# Nanobody variants against a streptococcal YCII-related protein

The target was a YCII-related domain-containing protein from Streptococcus.

Target sequence: MLYLYLMTNKNELTEQLIKDNVEHLKQLDAENKLVLCGSLHDYPGDMVVFNEDCYDQAILIAESDPFIHSGCKTHELRCLEVANQDNHYLL

Starting nanobody, numbered sequentially along the chain: QVQLQESGGGLVQAGGSLRLSCAASGNIYSIRFAGWYRQAPGKERELVAGILSNGLTYYADSVKGRFTISRDNAKNTVYLQMNSLKPEDTAVYYCAVVAGTKENSAALRAYWGQGTQVTVSS

In silico complex, binder last:
């Protein structure tokens, strides 16, 4: 299943915390779980979209993100159904 | 493949202390994140304390200053020292880890323990 967490900025980030977050994202990507991530242009925060089997697995991935873990960003975890030609949403 | 075993729960009087242990066994390579969650009857499971591989810790506001998370990498074991316990701390406590495997050290796999009961009497 596809999950996303929307992060909202709360406290200042250190250089080390940014490096730790990049390592988290690289590990997700190395497991082929990362779909996309990035900073939001018009919202003070970031989004990470990833594959996981269920909520209990997804919440551990989100809360292990150094931005969330440190409390420097708040988060909201959602399960997403992808709309594409293969699932007929775009017909 | 990976098994988490919690221990150290039980009944304790308010103001007392308990130390929870979570031993990880199986084909675990490295623990990226370890956390203690708790769930009281009728409530959602909440993260109480967490620790990253670089030593960065998290504590819920309700336990700051009373609880301490630590890890022993040689034993693949995570601890929660709980001091100044209150009746509100009564819950089932779950260990959870995110780790790689021996087959794929870059993997990011999530595992849950079965839980251990902590009861704090007034």
């Amino acid at each position: 299943m596809l999950y996303l967490y929307l992060m909202t900025n709360k406290n200042e980030l250190t250089e080390q915390l940014i490096k730790d977050n990049v390592e988290h994202l690289k590990q997700l990507d190395a497991e082929n779980k990362l779909v996309l991530c990035g900073s939001l242009h018009d919202y003070p925060g970031d989004m990470v979209v990833f594959n996981e089997d269920c909520y209990d697995q997804a919440i551990l991935i989100a809360e292990s993100d150094p931005f969330i873990h440190s409390g420097c960003k708040t988060h909201e975890l959602r399960c997403l159904e992808v709309a594409n030609q293969d699932n007929h949403y775009l017909l | 493949q990976v098994q988490l075993q919690e221990s150290g729960g039980g009944l304790v009087q308010a103001g007392g202390s308990l130390r929870l242990s979570c031993a990880a066994s199986g084909n675990i390579y490295s623990i990226r994140f370890a956390g203690w969650y708790r769930q009281a009857p009728g409530k959602e499971r909440e993260l109480v304390a967490g620790i990253l591989s670089n030593g960065l810790t998290y504590y819920a506001d309700s336990v700051k200053g009373r609880f301490t998370i630590s890890r022993d990498n040689a034993k693949n074991t995570v601890y929660l020292q709980m001091n100044s316990l209150k009746p509100e701390d009564t819950a089932v406590y779950y260990c959870a880890v995110v780790a790689g495997t021996k087959e794929n050290s870059a993997a990011l796999r999530a595992y849950w323990g079965q839980g251990t009961q902590v009861t704090v009497s007034s």

All complexes were modeled, so the structures and binding outcomes are predictions rather than measurements.

## 1. R109H

Arg109, in the binder's CDR3, formed a salt bridge with target Glu31 while lying near the like-charged target Lys33. Substitution with histidine was disfavored by the calculation, and the starting design remained the parent sequence. The variant could not be placed reliably on the target. Histidine is shorter and mostly uncharged, so it probably could not replace the ion pair.

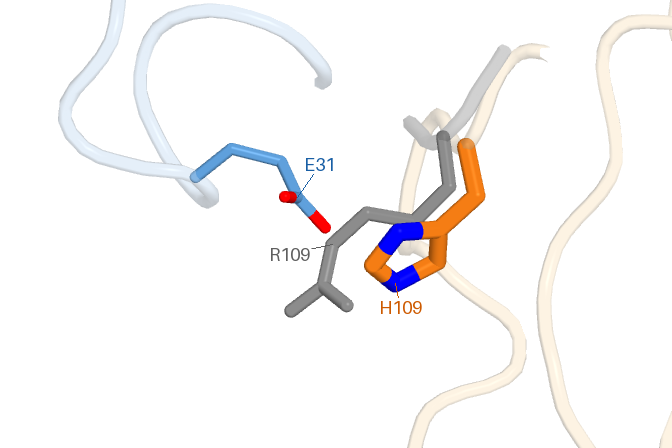
R109H beside target Glu31, with the old side chain gray, the new one orange and target residues blue, as in all close-ups. These views use one predicted model apiece and draw its polar contacts as dashes; the text counts only contacts that most of the models share.

## 2. V98I

Binder Val98, also in CDR3, rested against Leu60 on a target helix. With isoleucine there, computed binding went down sharply, and no dependable complex emerged. Isoleucine adds only one carbon, which suggested that this position had very little spare room.

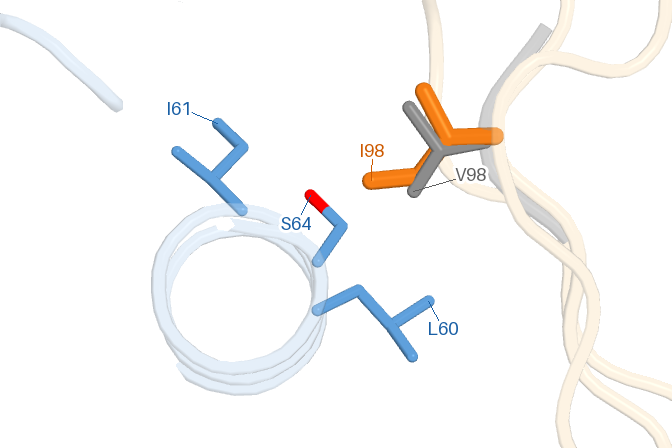
V98I with target Leu60, Ile61 and Ser64.

## 3. F33L

In CDR1, binder Phe33 lay against target Ser64 and His69. The leucine variant ranked far worse, and its orientation on the target was uncertain. Leucine is still hydrophobic but may have lacked the broad, flat face needed to cover this surface.

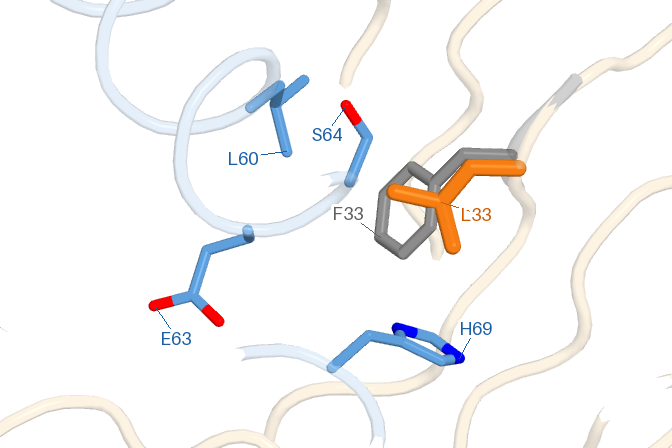
F33L with target Leu60, Glu63, Ser64 and His69.

## 4. A110P

Ala110 of the binder's CDR3 touched target Gln57 and Leu60, and its backbone hydrogen-bonded to Gln57. Proline was predicted to be advantageous, and this variant became the parent sequence.

Pro110 kept those interactions and also reached target Ile61, although binder Leu108 lost a backbone hydrogen bond to target Lys33. The ring probably filled more of the nonpolar patch while stiffening the loop.

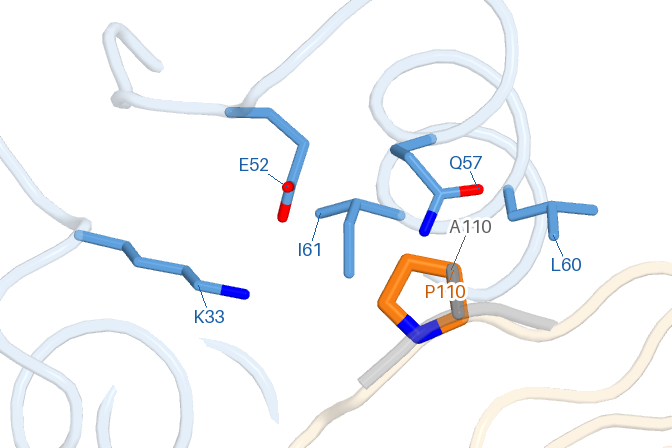
A110P with target Lys33, Gln57, Leu60 and Ile61.

## 5. R109L

Binder Arg109 was still paired with target Glu31 when it was replaced by leucine. Computed binding went down, so arginine was retained. Leu109 only grazed target Glu31 and Lys33. Together with the histidine result, this suggested that a long, positively charged side chain mattered here.

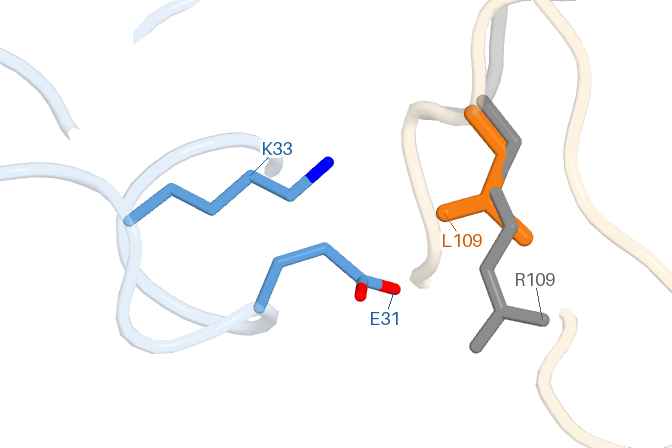
R109L with target Glu31 and Lys33.

## 6. F33Y

Tyrosine added a hydroxyl group to binder Phe33, the ring contacting target Ser64 and His69. The variant ranked better and was adopted as the parent sequence.

Tyr33 lay against target Glu63 and Ser64. Elsewhere, binder Leu47 lost contact with target Glu63, binder Leu108 left target Ile61, and binder Arg109 again approached target Lys33. A ring with a polar tip may suit these polar neighbors, but no new hydrogen bond appeared, and the contacts did not clearly explain the gain.

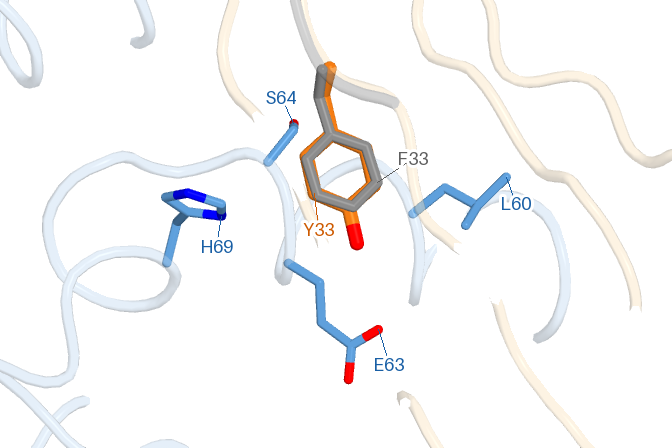
F33Y with target Leu60, Glu63, Ser64 and His69.

## 7. G50R

Gly50, in the binder's CDR2, made only glancing contact with target His69. Arginine was predicted to be severely damaging, and the model found no convincing arrangement for the pair. A long, charged side chain probably could not fit where glycine had needed almost no space.

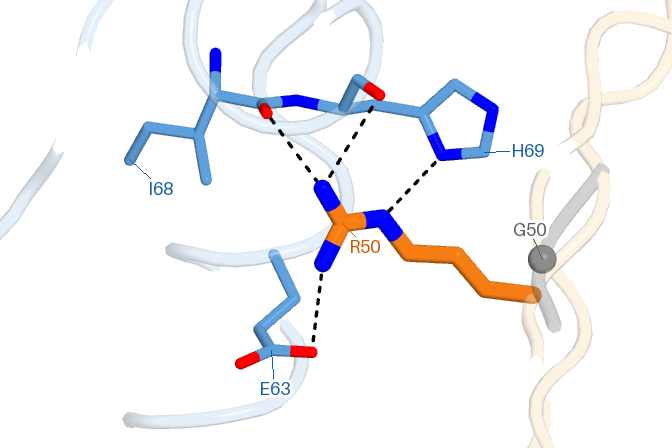
G50R with target Glu63, Ile68 and His69.

## 8. V98F

Binder Val98, which now touched both Leu60 and Ser64 of the target, was changed to phenylalanine. By the model, this variant was much less likely to bind, and it had no well-defined position on the target. As with isoleucine, the likely cause was crowding against the helix.

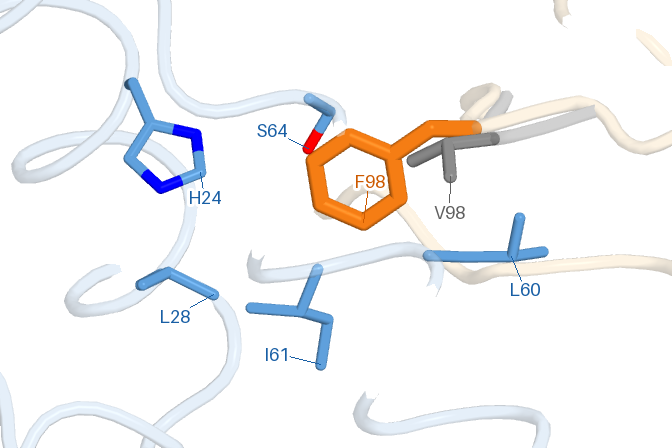
V98F with target Leu60, Ile61 and Ser64.

## 9. P110L

Binder Pro110 sat against target Gln57, Leu60 and Ile61, with a backbone hydrogen bond to Gln57. Leucine was strongly disfavored by the calculation and gave no trustworthy complex. Since both alanine and proline had been accommodated, the site appeared to need a compact residue, and leucine probably projected too far.

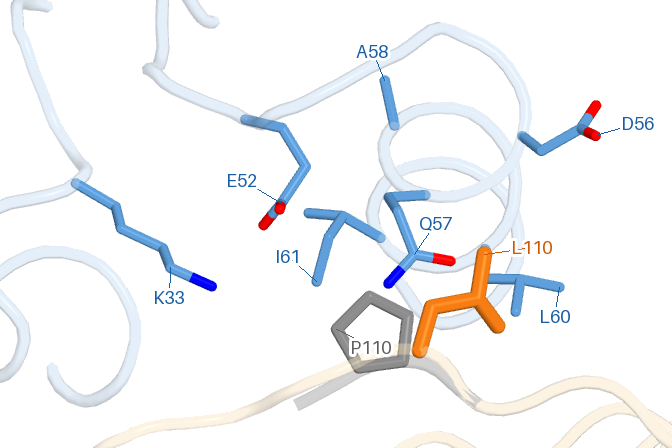
P110L laid onto the parent's pose, with target Gln57, Leu60 and Ile61.

## 10. R32Y

Arg32, in the binder's CDR1, hydrogen-bonded to target Gln27. When it was replaced by tyrosine, computed binding went up, and the substitution was carried forward.

Tyr32 formed hydrogen bonds with target His24 and the backbone of target Ser64, and also packed against Ser64. Target Gln27 found a new partner in the backbone of binder Ala106. The rigid ring probably held its hydroxyl where it could link these separate stretches of the target.

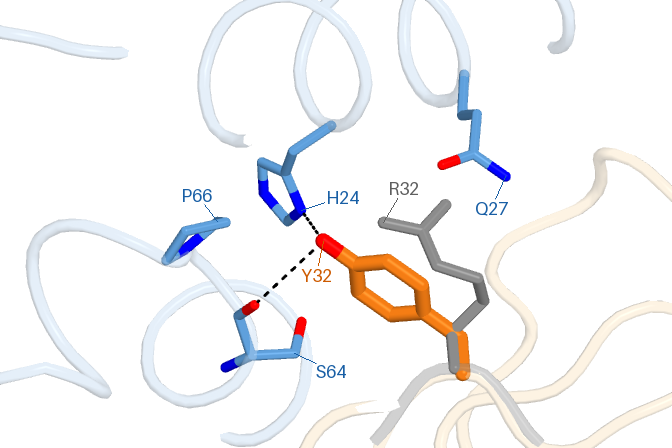
R32Y with target His24, Gln27, Ser64 and Pro66.

## 11. Y33L

Binder Tyr33, lying against target Glu63 and Ser64, was exchanged for leucine. The result ranked far worse than the parent sequence, with no reliable binding geometry. Leucine had now been disfavored in place of both phenylalanine and tyrosine, strengthening the inference that the aromatic ring mattered.

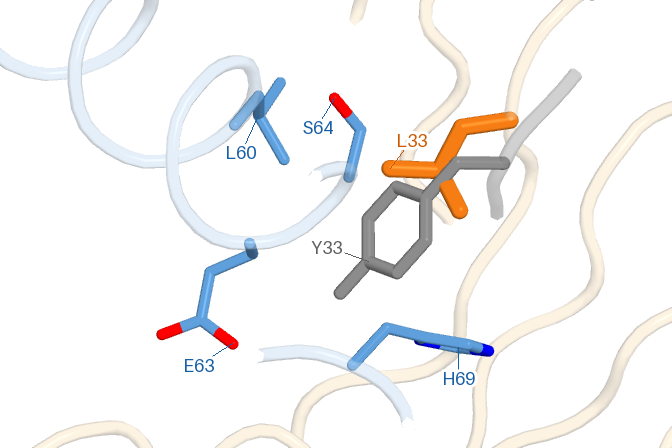
Y33L with target Leu60, Glu63, Ser64 and His69.

## 12. G100A+A107G+L108I

These substitutions all lay in the binder's CDR3. Gly100 had no persistent target contact, and Ala107 touched target Glu31. Leu108 packed against target His24, Gln27 and Leu28, with backbone hydrogen bonds to Glu31 and Lys33. The combination was favored by the calculation and became the parent sequence.

Ala100 made no lasting contact, Gly107 merely brushed the target, and Ile108 kept only Gln27. However, binder Asn104 gained hydrogen bonds to target Glu31 and the backbone of target Ala30. Binder Tyr32 now packed against target Gln27, while binder Ala106 lost its bond to that residue. The loop may have settled into a better arrangement, but no single substitution could be credited.

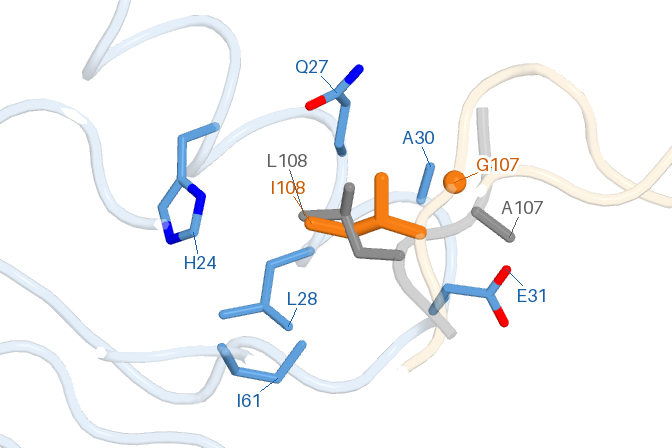
L108I and A107G with target His24, Gln27, Leu28, Ala30 and Glu31.

## 13. S105P+G107A+I108V

In the same binder loop, Ser105 had no stable contact, Gly107 skimmed target Gln27, Ala30 and Glu31, and Ile108 rested on Gln27. Computed binding fell steeply with these substitutions, and none was kept.

Pro105 remained out of steady contact, Ala107 packed against target Ala30 and Glu31, and Val108 still touched Gln27. Binder Tyr32 lost its hydrogen bonds to target His24 and Ser64, and binder Asn104 lost its bond to target Ala30. A stiffer loop may have displaced these polar groups, although the individual effects could not be separated.

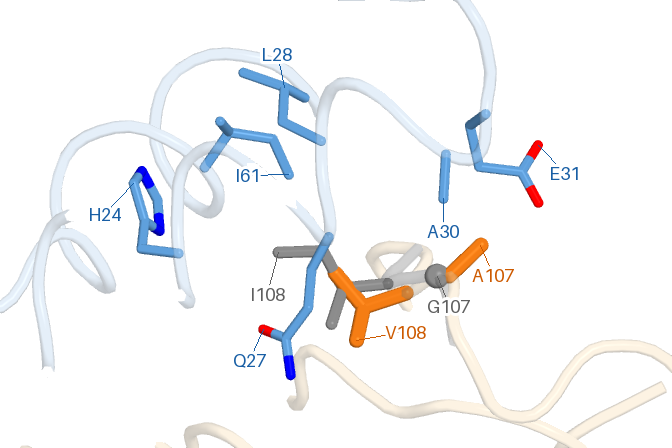
I108V and G107A with target His24, Gln27, Ala30 and Glu31.

## 14. G50S

Serine replaced binder Gly50, which scarcely reached target His69. It was predicted to be tolerated, ranking about the same, and the parent sequence stayed unchanged.

Ser50 hydrogen-bonded to target His69, and binder Tyr33 and Tyr58 packed against that histidine. Meanwhile, binder Leu56 lost its backbone hydrogen bond to His69 and its packing against target His69 and Ser70. Unlike arginine, serine seemed small enough to fit, but the gains and losses apparently canceled.

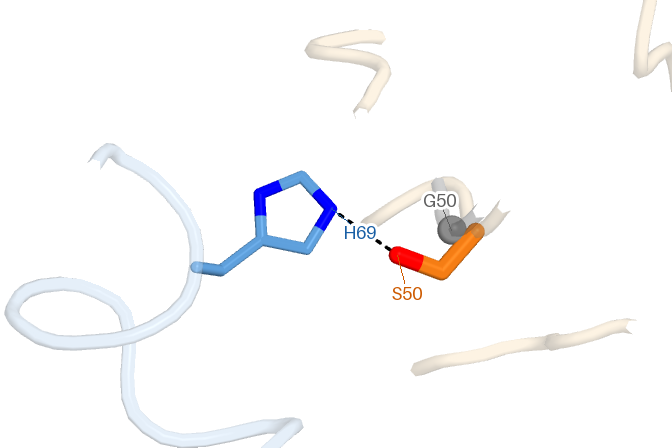
G50S with target His69.

## 15. Y33N+L56N+P110H

This variant altered every CDR of the binder. Tyr33 had touched target Glu63 and Ser64, Leu56 had engaged target His69 and Ser70, and Pro110 had covered target Glu52, Gln57, Leu60 and Ile61. The set was predicted to be highly damaging, and no credible complex was obtained. Losing the ring at position 33 and enlarging position 110 both echoed earlier setbacks, so the effect of L56N itself remained unknown.

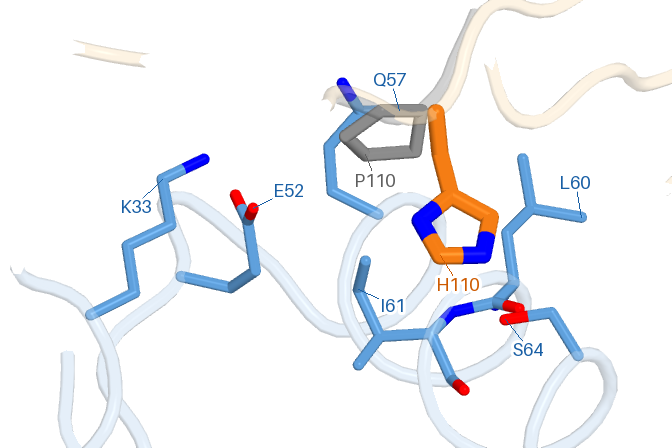
P110H laid onto the parent's pose, with target Glu52, Gln57, Leu60 and Ile61.

## 16. Y32L+Y58N+G107P

Binder Tyr32 linked target His24 and Ser64 through hydrogen bonds and packed against Gln27. Binder Tyr58, in CDR2, lightly touched target His69, as Gly107 did the region around target Ala30. The variant ranked far worse.

Leu32 retained only a faint contact with target Gln27. Asn58 gained packing and hydrogen bonds with target His69, and Pro107 touched target Glu31, but binder Asn104 lost its bonds to Ala30 and Glu31. The losses at Tyr32 and Asn104 plausibly outweighed the new contacts, though no substitution was tested alone.

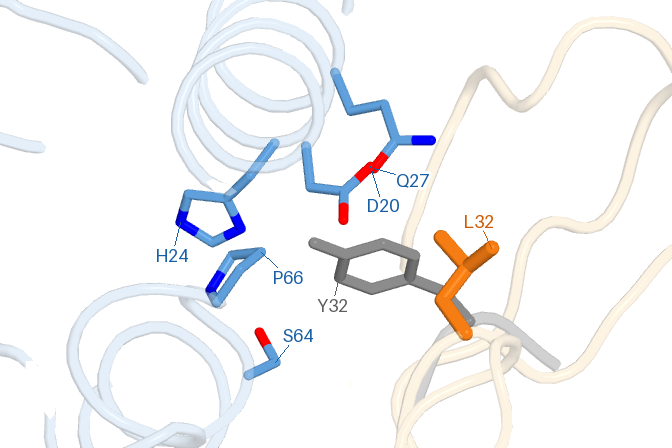
Y32L with target His24, Gln27 and Ser64.

## 17. Y33R+V98R+A106H

Binder Tyr33 and Val98 together covered target Leu60, Glu63 and Ser64, while binder Ala106 sat at the fringe near target Gln27 and Ala30. By the model, the substituted nanobody was far less likely to bind, and its placement was unresolved. Despite the nearby acidic Glu63, the arginines probably fitted poorly where a flat ring and a small hydrophobic group had packed. The contribution of A106H could not be distinguished.

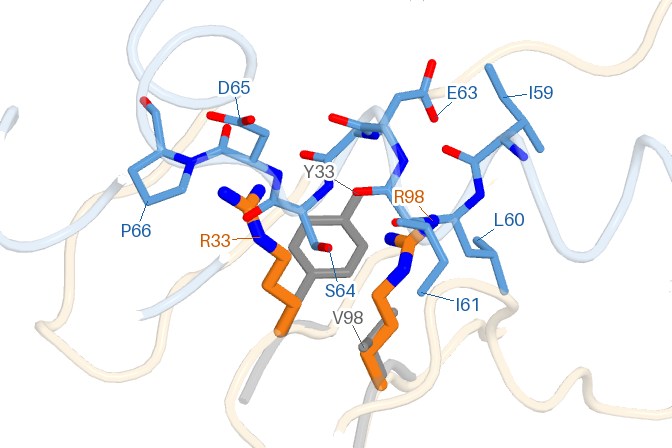
Y33R and V98R laid onto the parent's pose, with target Leu60, Glu63 and Ser64.

## 18. A106N

Binder Ala106, in marginal contact with target Gln27 and Ala30, was changed to asparagine. Computed binding was essentially unchanged, and the parent sequence was kept. Asn106 only brushed target Lys26, Gln27 and Ala30. This edge position probably had room for the amide but offered it no firm partner.

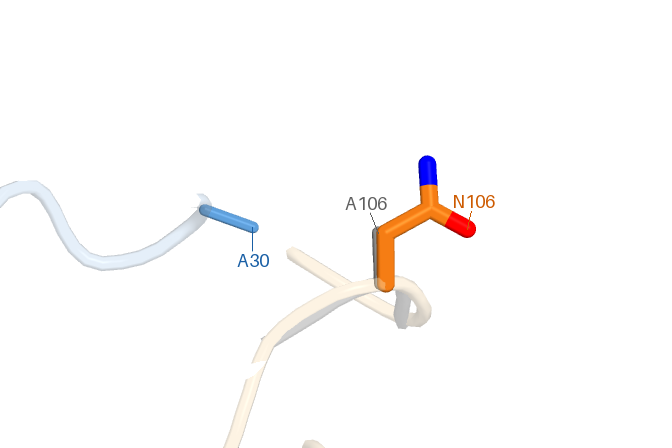
A106N with target Ala30.

## 19. L52V+T57S+I108F

In the binder's CDR2, Leu52 packed against target Ser64, Pro66 and His69, and Thr57 grazed His69. Binder Ile108 touched target Gln27. The calculation strongly disfavored this combination.

Val52 kept only target His69, which binder Tyr33 now also touched, and Ser57 remained peripheral. Phe108 spread across target His24, Gln27, Leu28 and Ile61 and made a backbone hydrogen bond to Glu31. Binder Tyr32, however, lost its hydrogen bonds and its packing against target Ser64. The larger ring may have displaced Tyr32, or the shorter Val52 may have left it less supported.

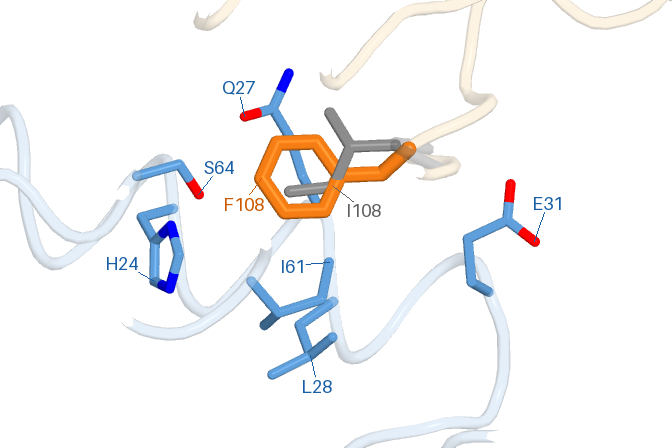
I108F with target His24, Gln27, Leu28, Glu31 and Ile61.

## The final design and what the target favors

Variant 12 was the best overall, carrying R32Y+F33Y+G100A+A107G+L108I+A110P. It ranked far better than the starting nanobody, and its interface was predicted with confidence.

Final sequence: QVQLQESGGGLVQAGGSLRLSCAASGNIYSIYYAGWYRQAPGKERELVAGILSNGLTYYADSVKGRFTISRDNAKNTVYLQMNSLKPEDTAVYYCAVVAATKENSAGIRPYWGQGTQVTVSS

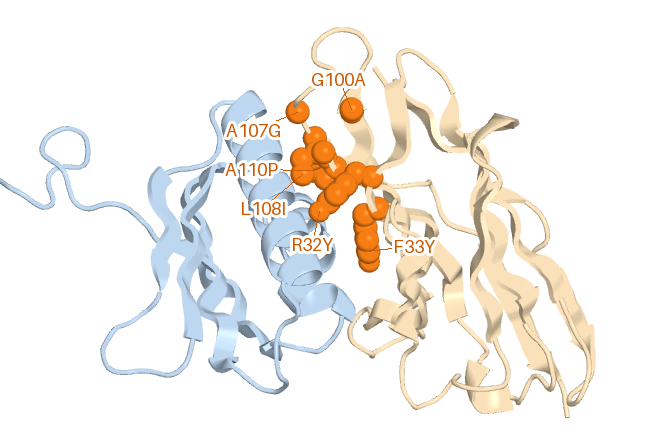
The final complex, with the target pale blue, the binder pale orange and side chains that differ from the start as orange spheres.

The predictions favored close, compact packing on the target helix bearing Leu60. The binder supplied it through Ala96, Val98 and Pro110, with valine preferred at 98 and proline at 110. Framework residues flanked this patch: Tyr37 and Leu47 met target Glu63, Trp112 covered target Asp56 and Leu60, and Arg45 formed a salt bridge with Asp56. These framework positions were never varied, so their importance was inferred from contacts alone.

In CDR1, the model preferred tyrosine at both 32 and 33, the first linking target His24 to the Ser64 backbone and the second lying against target Glu63 and Ser64. In CDR2, Leu52 and Leu56 provided nonpolar cover around target His69, and Asn54 hydrogen-bonded to target Asp20. Target Glu31 was best served by a positive arginine at binder position 109, alongside the polar Asn104, in a loop carrying Gly107 and Ile108.

The predictions argued against enlarging binder positions 98 or 110, placing arginine at 50, or giving up the ring at 33 or the charge at 109. Serine at 50 and asparagine at 106 were tolerated without benefit. Added contacts were not enough in themselves, since every variant in which Tyr32 was seen to lose its hydrogen bonds ranked far worse, whatever it gained elsewhere.